Shaping a nanobody against TsaE

The target is TsaE from Alphaproteobacteria, a protein involved in making the tRNA modification threonylcarbamoyladenosine. Its binding site combines a helix near the N terminus, neighboring strands and a stretch near the C terminus, with hydrophobic side chains bordered by charged ones.

Target sequence: MSLTRLATIRCADEAETRGLAARLAPYLRRGDVLLLSGPIGAGKSVFARALIQTRLGAAGRQEEVPSPSFTLVQVYDDADTEIWHADLYRLGENADIAELGLDEAFDRAITIVEWPERMGAETPPGALHVTITPEPGEEARLIGFASDDPGHWHKLGLAGPAADAKAESQADG

The binder is a 115-residue nanobody that starts as: QLQLVESGGGLVQAGGSMRLSCAASRNIEDYGMGWHRQAPGKQRELVAKIVYESTNYADSVKGRFTISRDNTKNTVYLQMNSLKVEDTAVYYCAADQALSFRVYWGQGTQVTVSS

This is the structural model for those sequences.
């Protein structure tokens, strides 16, 4: 299935990237999968950690959220569900994500995956694809949102793709 | 074109209770719903917000105020207990969504807490 672009949001700096993740965090539910793409240093881990910290803070927990670069997966308890944070940068080409428990996590937890390109054809349908693109010479990031199940993600207030149309919702203040 | 109408405000003695309601013109299940307040001469401040089952409160009202919603009635509530004179303000219902920065506001309802 092809991906439908849902929105692109400019974050001027790291604080705005964290703020966007924090705004997204309460809308995630069991079974939701976020796939974070972008070059090294784009802010994937900043986005993921801010999202997790927001969820854990709302549940009354204060936990350190370290990068799972070496462990590949970290799991957090979030009230009545789990949050799985995976960083697949170091995943071997022949490795099976089922050995990490990710296939089960996609059905029962909130799952945030960095470097999802390493999964290939095992990418779960209906995931939210989050692409973080640095702007040249700036701290700013363009954060794109897309899915092959756009109807599910309209819950986030996305205007949806329209040829040549621009949503005015971001301009009201 | 989401419209929000608050009700339930009025005069109450300190230590008393009051429940505000906010009726929405359409389904609010996927909106972040909140209550803000603005006292005379002060900036509008967030009081409480609810997104699905997740709630958040200003420190000044924690333990005294409870936000809740009934999606079948498209209505959000603010239960206010142990009211203080400093809770006197115009209370506004607000609605937003995660990736939409538009905020929909109601017209406000006055809450006056007398000593």
């Amino acid at each position: 299935m092809s991906l439908t672009r849902l929105a692109t949001i400019r974050c001027a700096d790291e604080a705005e990237t964290r703020g966007l993740a924090a705004r997204l965090a309460p809308y995630l539910r069991r079974g939701d999968v976020l796939l974070l793409s972008g070059p090294i240093g784009a802010g994937k881990s900043v986005f993921a950690r801010a999202l997790i910290q927001t969820r854990l803070g709302a549940a009354g927990r204060q936990e350190e959220v370290p990068s799972p670069s070496f462990t590949l997966v970290q799991v957090y308890d979030d009230a009545d569900t789990e949050i799985w944070h995976a960083d697949l940068y170091r995943l071997g080409e022949n490795a099976d994500i089922a050995e990490l428990g990710l296939d089960e996590a996609f059905d029962r937890a909130i799952t945030i995956v960095e470097w999802p390109e390493r999964m290939g054809a095992e990418t779960p349908p209906g995931a939210l694809h989050v692409t973080i693109t640095p702007e040249p010479g700036e701290e700013a990031r363009l954060i794109g949102f897309a899915s092959d199940d756009p109807g599910h993600w309209h819950k986030l207030g996305l205007a949806g793709p329209a040829a040549d149309a621009k949503a005015e919702s971001q301009a009201d203040g | 074109q989401l419209q929000l109408v608050e009700s339930g405000g009025g005069l109450v003695q300190a230590g008393g209770s009051m429940r505000l309601s906010c009726a929405a013109s359409r389904n609010i299940e996927d909106y972040g719903m909140g209550w803000h307040r603005q006292a005379p001469g002060k900036q509008r401040e967030l009081v409480a917000k609810i997104v699905y089952e997740s709630t958040n409160y200003a420190d000044s009202v924690k333990g005294r105020f409870t936000i809740s919603r009934d999606n079948t009635k498209n209505t959000v509530y603010l239960q206010m207990n142990s009211l203080k004179v400093e809770d006197t303000a115009v209370y506004y219902c607000a609605a937003d969504q995660a990736l939409s920065f538009r905020v929909y506001w109601g017209q406000g309802t006055q809450v006056t807490v007398s000593s």

None of these binders has been made or tested, and all structures and binding effects are predictions. Numbering is sequential along each chain and follows no antibody scheme.

At the start, binder L99 in the CDR3 loop sits among target I9, L20, F145, L156 and L158, while the loop's backbone hydrogen-bonds to target R23, Y27 and L156. In CDR2, binder V51 and Y52 together cover target P26, Y27 and R29. Each round mutates the best design so far, and only improvements are carried forward.

1. For A to E at position 98, predicted binding to the target is far lower. Binder A98 rests against target Y27 and L156, and its backbone hydrogen-bonds to them and to target R23. The variant cannot be placed reliably, but glutamate is probably too large for this snug spot, and its charge would be costly to bury.

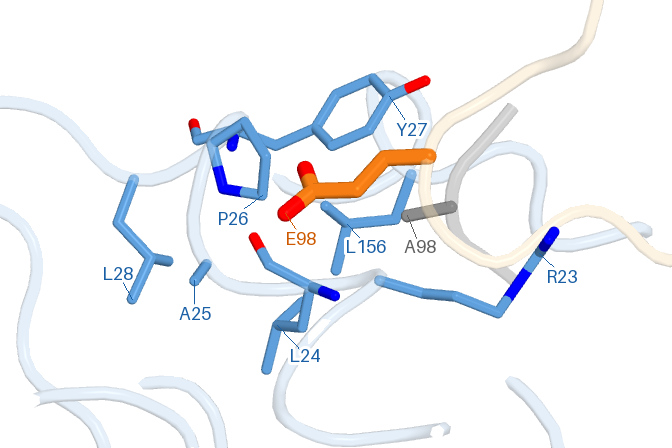
A to E at position 98, overlaid on the earlier pose, with the old side chain gray, the new one orange and target residues, including R23, Y27 and L156, blue. Here and below, any dashes link polar atoms that lie close in one sampled model; a bond that most other predictions lack is treated as absent in the text.

2. With V to I at position 103, the binder is predicted to roughly match the best design so far. Binder V103 has no lasting target contact, and the isoleucine only grazes target S169. Binder F101 gains a contact with target A167, to no evident benefit, and valine stays.

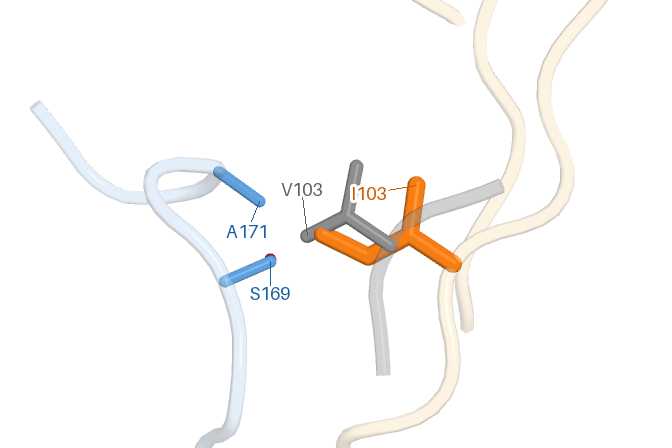
V to I at position 103, with target S169 and A171.

3. Given Y to L at position 52, the binder's hold is expected to loosen. Binder Y52 lies against target Y27 and R29, an aromatic ring and a flat cationic group that both suit a tyrosine. The leucine variant has no dependable pose, but hydrophobicity alone seems insufficient here.

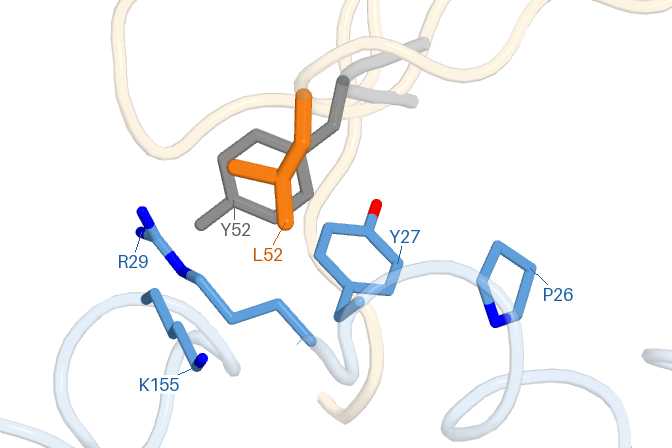
Y to L at position 52, with target P26, Y27 and R29.

4. Changing Y to R at position 52 decreases the binder's predicted affinity. No trustworthy pose emerges, though arginine would presumably bring a positive charge close to target R29. Like leucine, it also lacks the aromatic ring, which may be the loss they share.

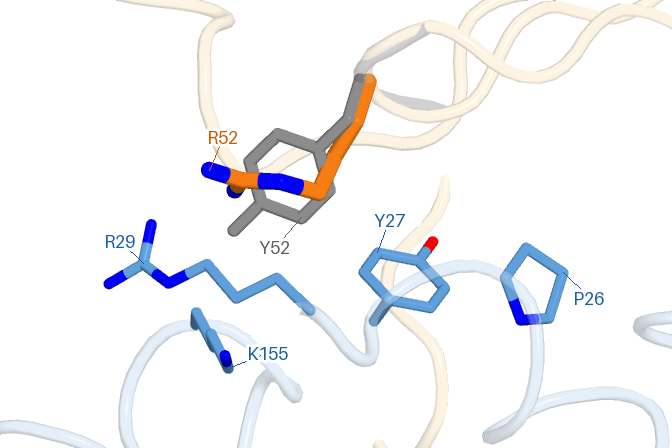
Y to R at position 52, with target P26, Y27 and R29.

5. The computed affinity with R to E at position 102, set against the best design so far, comes out about even. Binder R102 only brushes target E168 and S169, and the glutamate makes no steady contact. A position this peripheral apparently tolerates charge reversal, and the starting design stands.

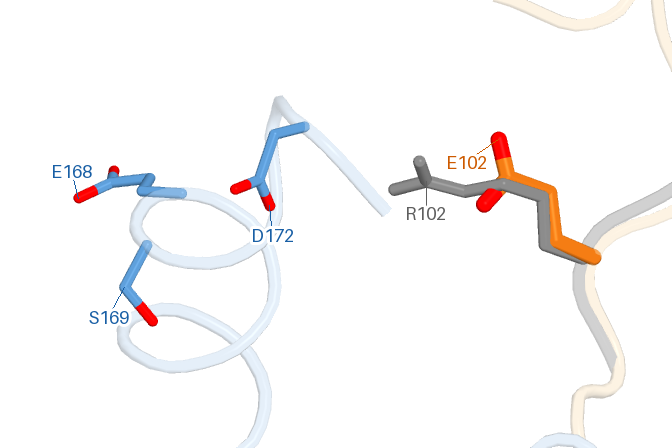
R to E at position 102, with target E168, S169 and D172.

6. For Y to E at position 52, L to H at 99, S to N at 100 and R to S at 102 together, predicted binding is far lower. The variant has no reliable pose. Losing the ring of binder Y52 and offering polar histidine to the hydrophobic cluster around binder L99 are plausible causes, but their effects cannot be separated.

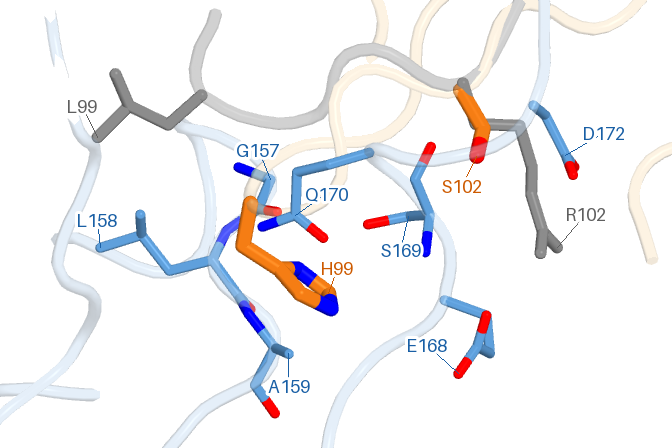
L to H at position 99 and R to S at 102, overlaid on the earlier pose, with target G157, L158, E168 and S169.

7. With V to F at position 51, the binder is predicted to fall far short of the best design so far. Binder V51 fits against target P26 and Y27. The variant's placement is uncertain, but a phenyl ring may well crowd a space that compact valine already fills.

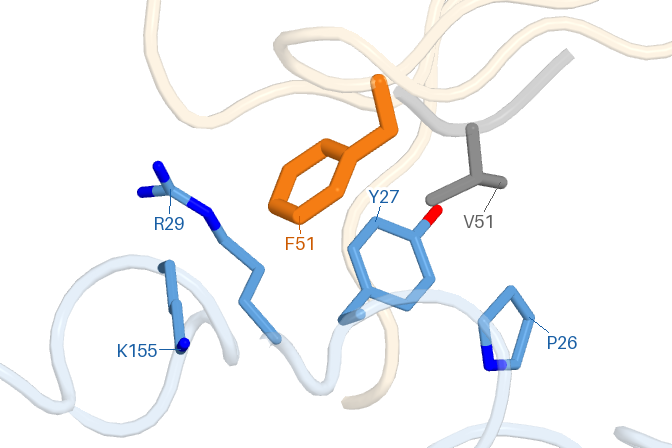
V to F at position 51, with target P26, Y27 and R29.

8. Given Y to E at position 52, D to Q at 96, A to Q at 98 and R to T at 102, the binder's hold is expected to loosen greatly. Binder D96 and R102 only skim the target, whereas Y52 and A98 both press on target Y27. Earlier rounds cast suspicion on the latter pair, but there is no credible pose and no mutation is isolated.

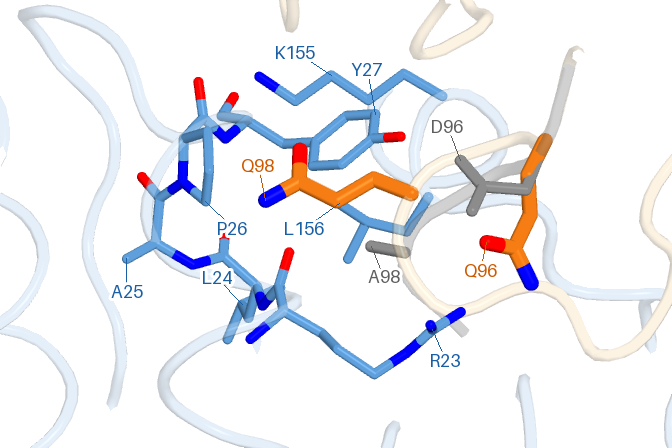
A to Q at position 98 and D to Q at 96, overlaid on the earlier pose, with target R23, Y27 and L156.

9. Changing A to L at position 98 sharply decreases predicted affinity, and again the pose is unresolved. Leucine should suit target Y27 and L156 chemically, yet it fares poorly, as glutamate does. This points to size, since a larger side chain could push the CDR3 backbone away from its hydrogen-bond partners.

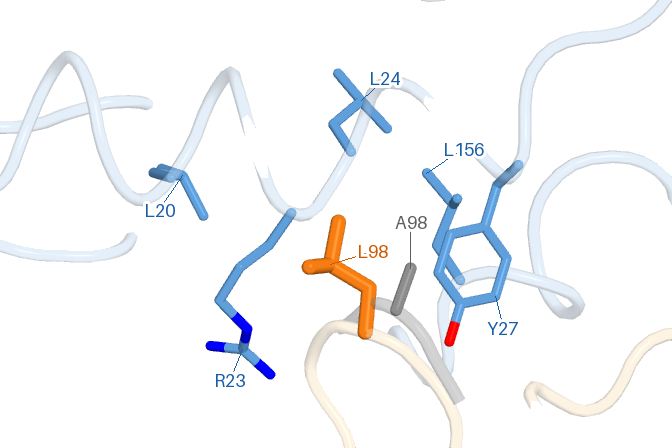
A to L at position 98, with target R23, L24, Y27 and L156.

10. The computed affinity with S to L at position 54 comes out ahead of the best design so far. Binder S54 hardly reaches target P26 and A58, while leucine settles against target P26 and R55, probably burying more nonpolar surface. The gain comes even though binder E53 now lies near the like charge of target D80. The leucine is carried forward.

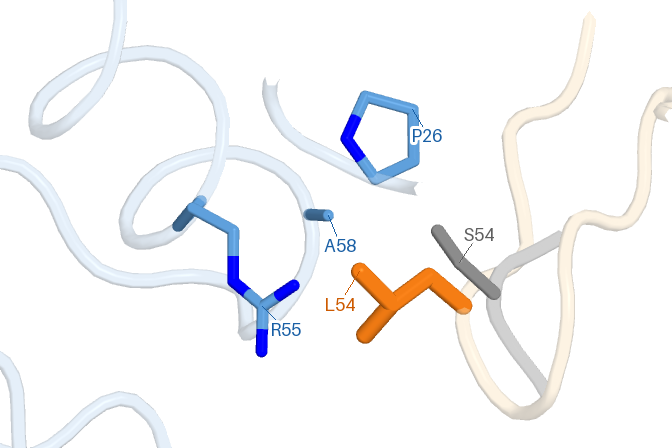
S to L at position 54, with target P26, R55 and A58.

11. For R to E at position 102, now on the updated design, predicted binding is about steady. Faint contacts with target A167, E168 and S169 disappear. Elsewhere, a backbone hydrogen bond to target Y27 is lost at binder D96 and gained at D30, binder L54 reaches target A58, and binder K49 nears the like charge of target R23. These shifts seem to cancel, and arginine stays.

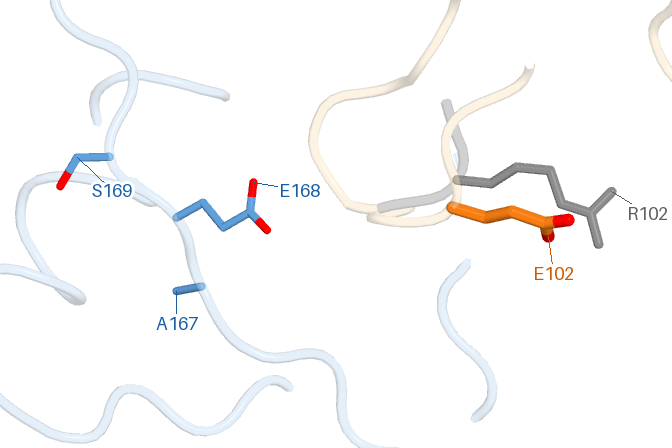
R to E at position 102, with target A167, E168 and S169.

12. With D to E at position 96, the binder is predicted to outbind the best design so far. The glutamate keeps the aspartate's backbone hydrogen bond to target Y27 and adds a salt bridge to target R23. The charge is unchanged, so the extra methylene probably supplies the necessary reach. This mutation is kept.

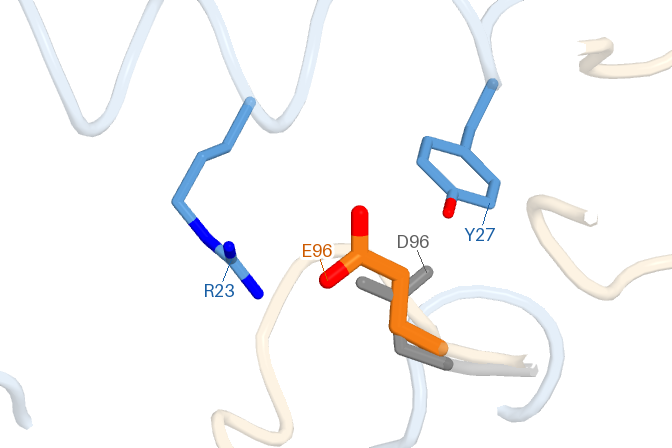
D to E at position 96, with target R23 and Y27.

13. Given Q to W at position 97, the binder's hold is expected to loosen greatly. Tryptophan retains the contact with target G157, adds target H154 and hydrogen-bonds to the backbone of target K155. However, the position loses its backbone bond to target R23, and binder A98 loses its backbone pairing with target L156. The bulky ring may distort the loop at a cost that new contacts cannot repay.

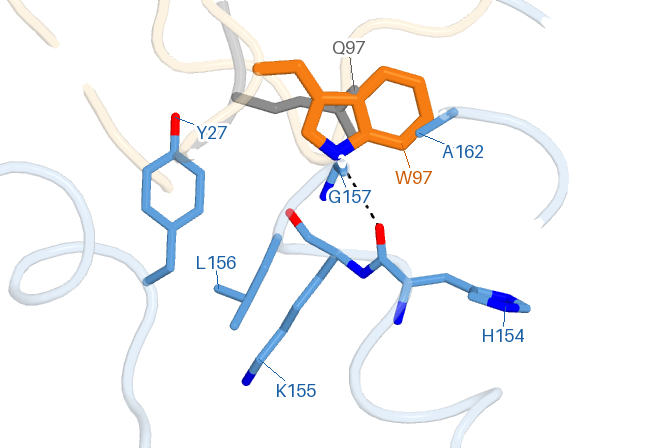
Q to W at position 97, with target H154, K155, L156 and G157.

14. Changing L to Y at position 99 strongly decreases predicted affinity. Tyrosine still touches target I9 and L158 and adds L20, but gives up the leucine's packing against target F145 and L156. Binder E96 also loses its salt bridge, and binder Q97 and A98 lose backbone bonds to target R23 and L156, respectively. The larger, more polar ring seems to unseat its neighbors.

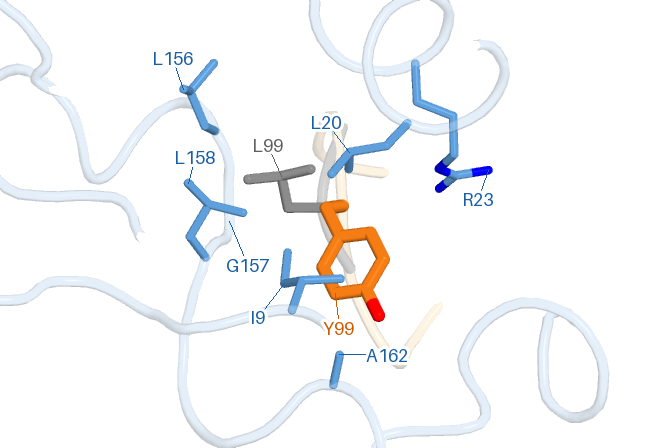
L to Y at position 99, with target I9, L20, L156 and L158.

15. The computed affinity with E to K at position 53, N to F at 56, A to G at 98 and V to Y at 103 comes out ahead. Previously idle positions now engage: binder K53 forms a salt bridge with target D80, binder F56 lies against target P26, T54 and A58, and binder Y103 hydrogen-bonds to target R23. Glycine gives up the alanine's packing and its pairing with target L156, but makes backbone bonds to target R23 and Y27. All four mutations are kept, and none can be credited alone.

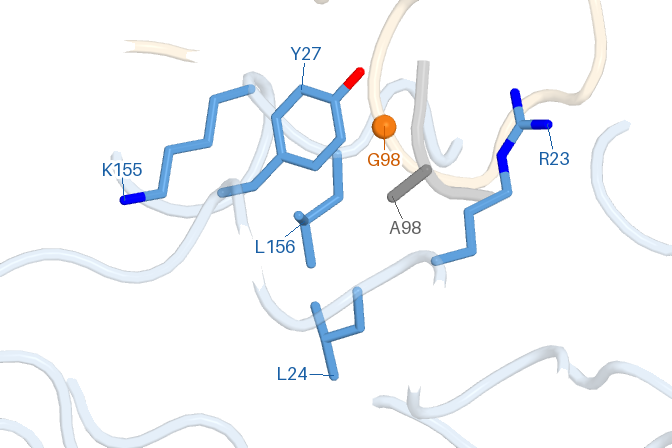
A to G at position 98, with target R23, L24, Y27 and L156.

16. For D to M at position 30, Y to F at 52, S to Q at 100 and F to E at 101, predicted binding is far lower. Binder F101 lies against target L20, R23 and A167, so replacing its ring with a charge could be costly, as could removing the hydroxyl of binder Y52. With several mutations and no reliable pose, the cause remains open.

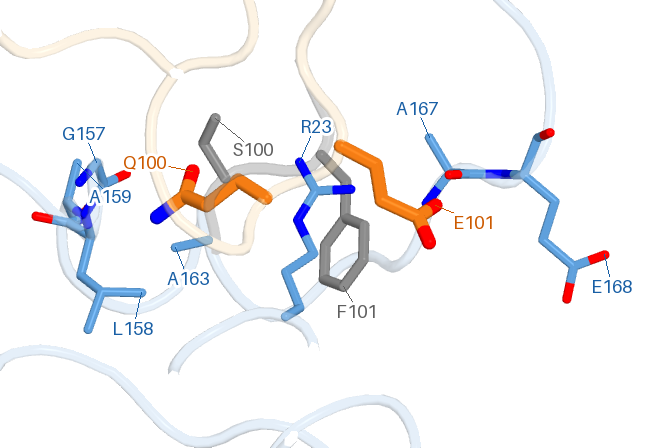
F to E at position 101 and S to Q at 100, overlaid on the earlier pose, with target R23, G157 and A167.

The best design overall comes from round 15 and carries K53, L54, F56, E96, G98 and Y103. It is predicted to bind far better than the start, with moderate confidence in the modelled interface.

Final sequence: QLQLVESGGGLVQAGGSMRLSCAASRNIEDYGMGWHRQAPGKQRELVAKIVYKLTFYADSVKGRFTISRDNTKNTVYLQMNSLKVEDTAVYYCAAEQGLSFRYYWGQGTQVTVSS

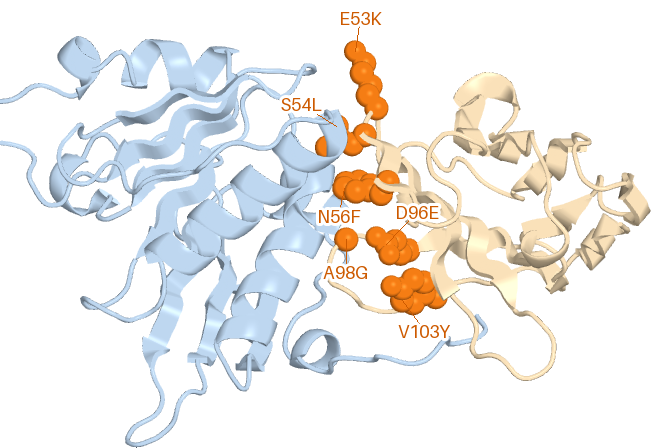
The final complex, with the target pale blue, the binder pale orange and side chains that differ from the start as orange spheres.

The predictions favor a CDR3 whose backbone lies close enough to hydrogen-bond with target R23, Y27 and L156. That goes with alanine or glycine at binder position 98, leucine at 99 in the hydrophobic cluster, and glutamate at 96 to reach target R23. Binder F101 and Y103 also engage that arginine, though their separate contributions are unknown.

In CDR2, the predictions favor compact valine at 51, tyrosine at 52 and nonpolar leucine at 54, gathered around target P26 and Y27. A positive charge at 53 facing target D80 and an aromatic ring at 56 are supported only as part of a group. They disfavor added bulk at binder positions 51, 97, 98 and 99, and loss of the ring at 52. On this target, the computed gains come from extending the edges of the interface while leaving its center uncrowded.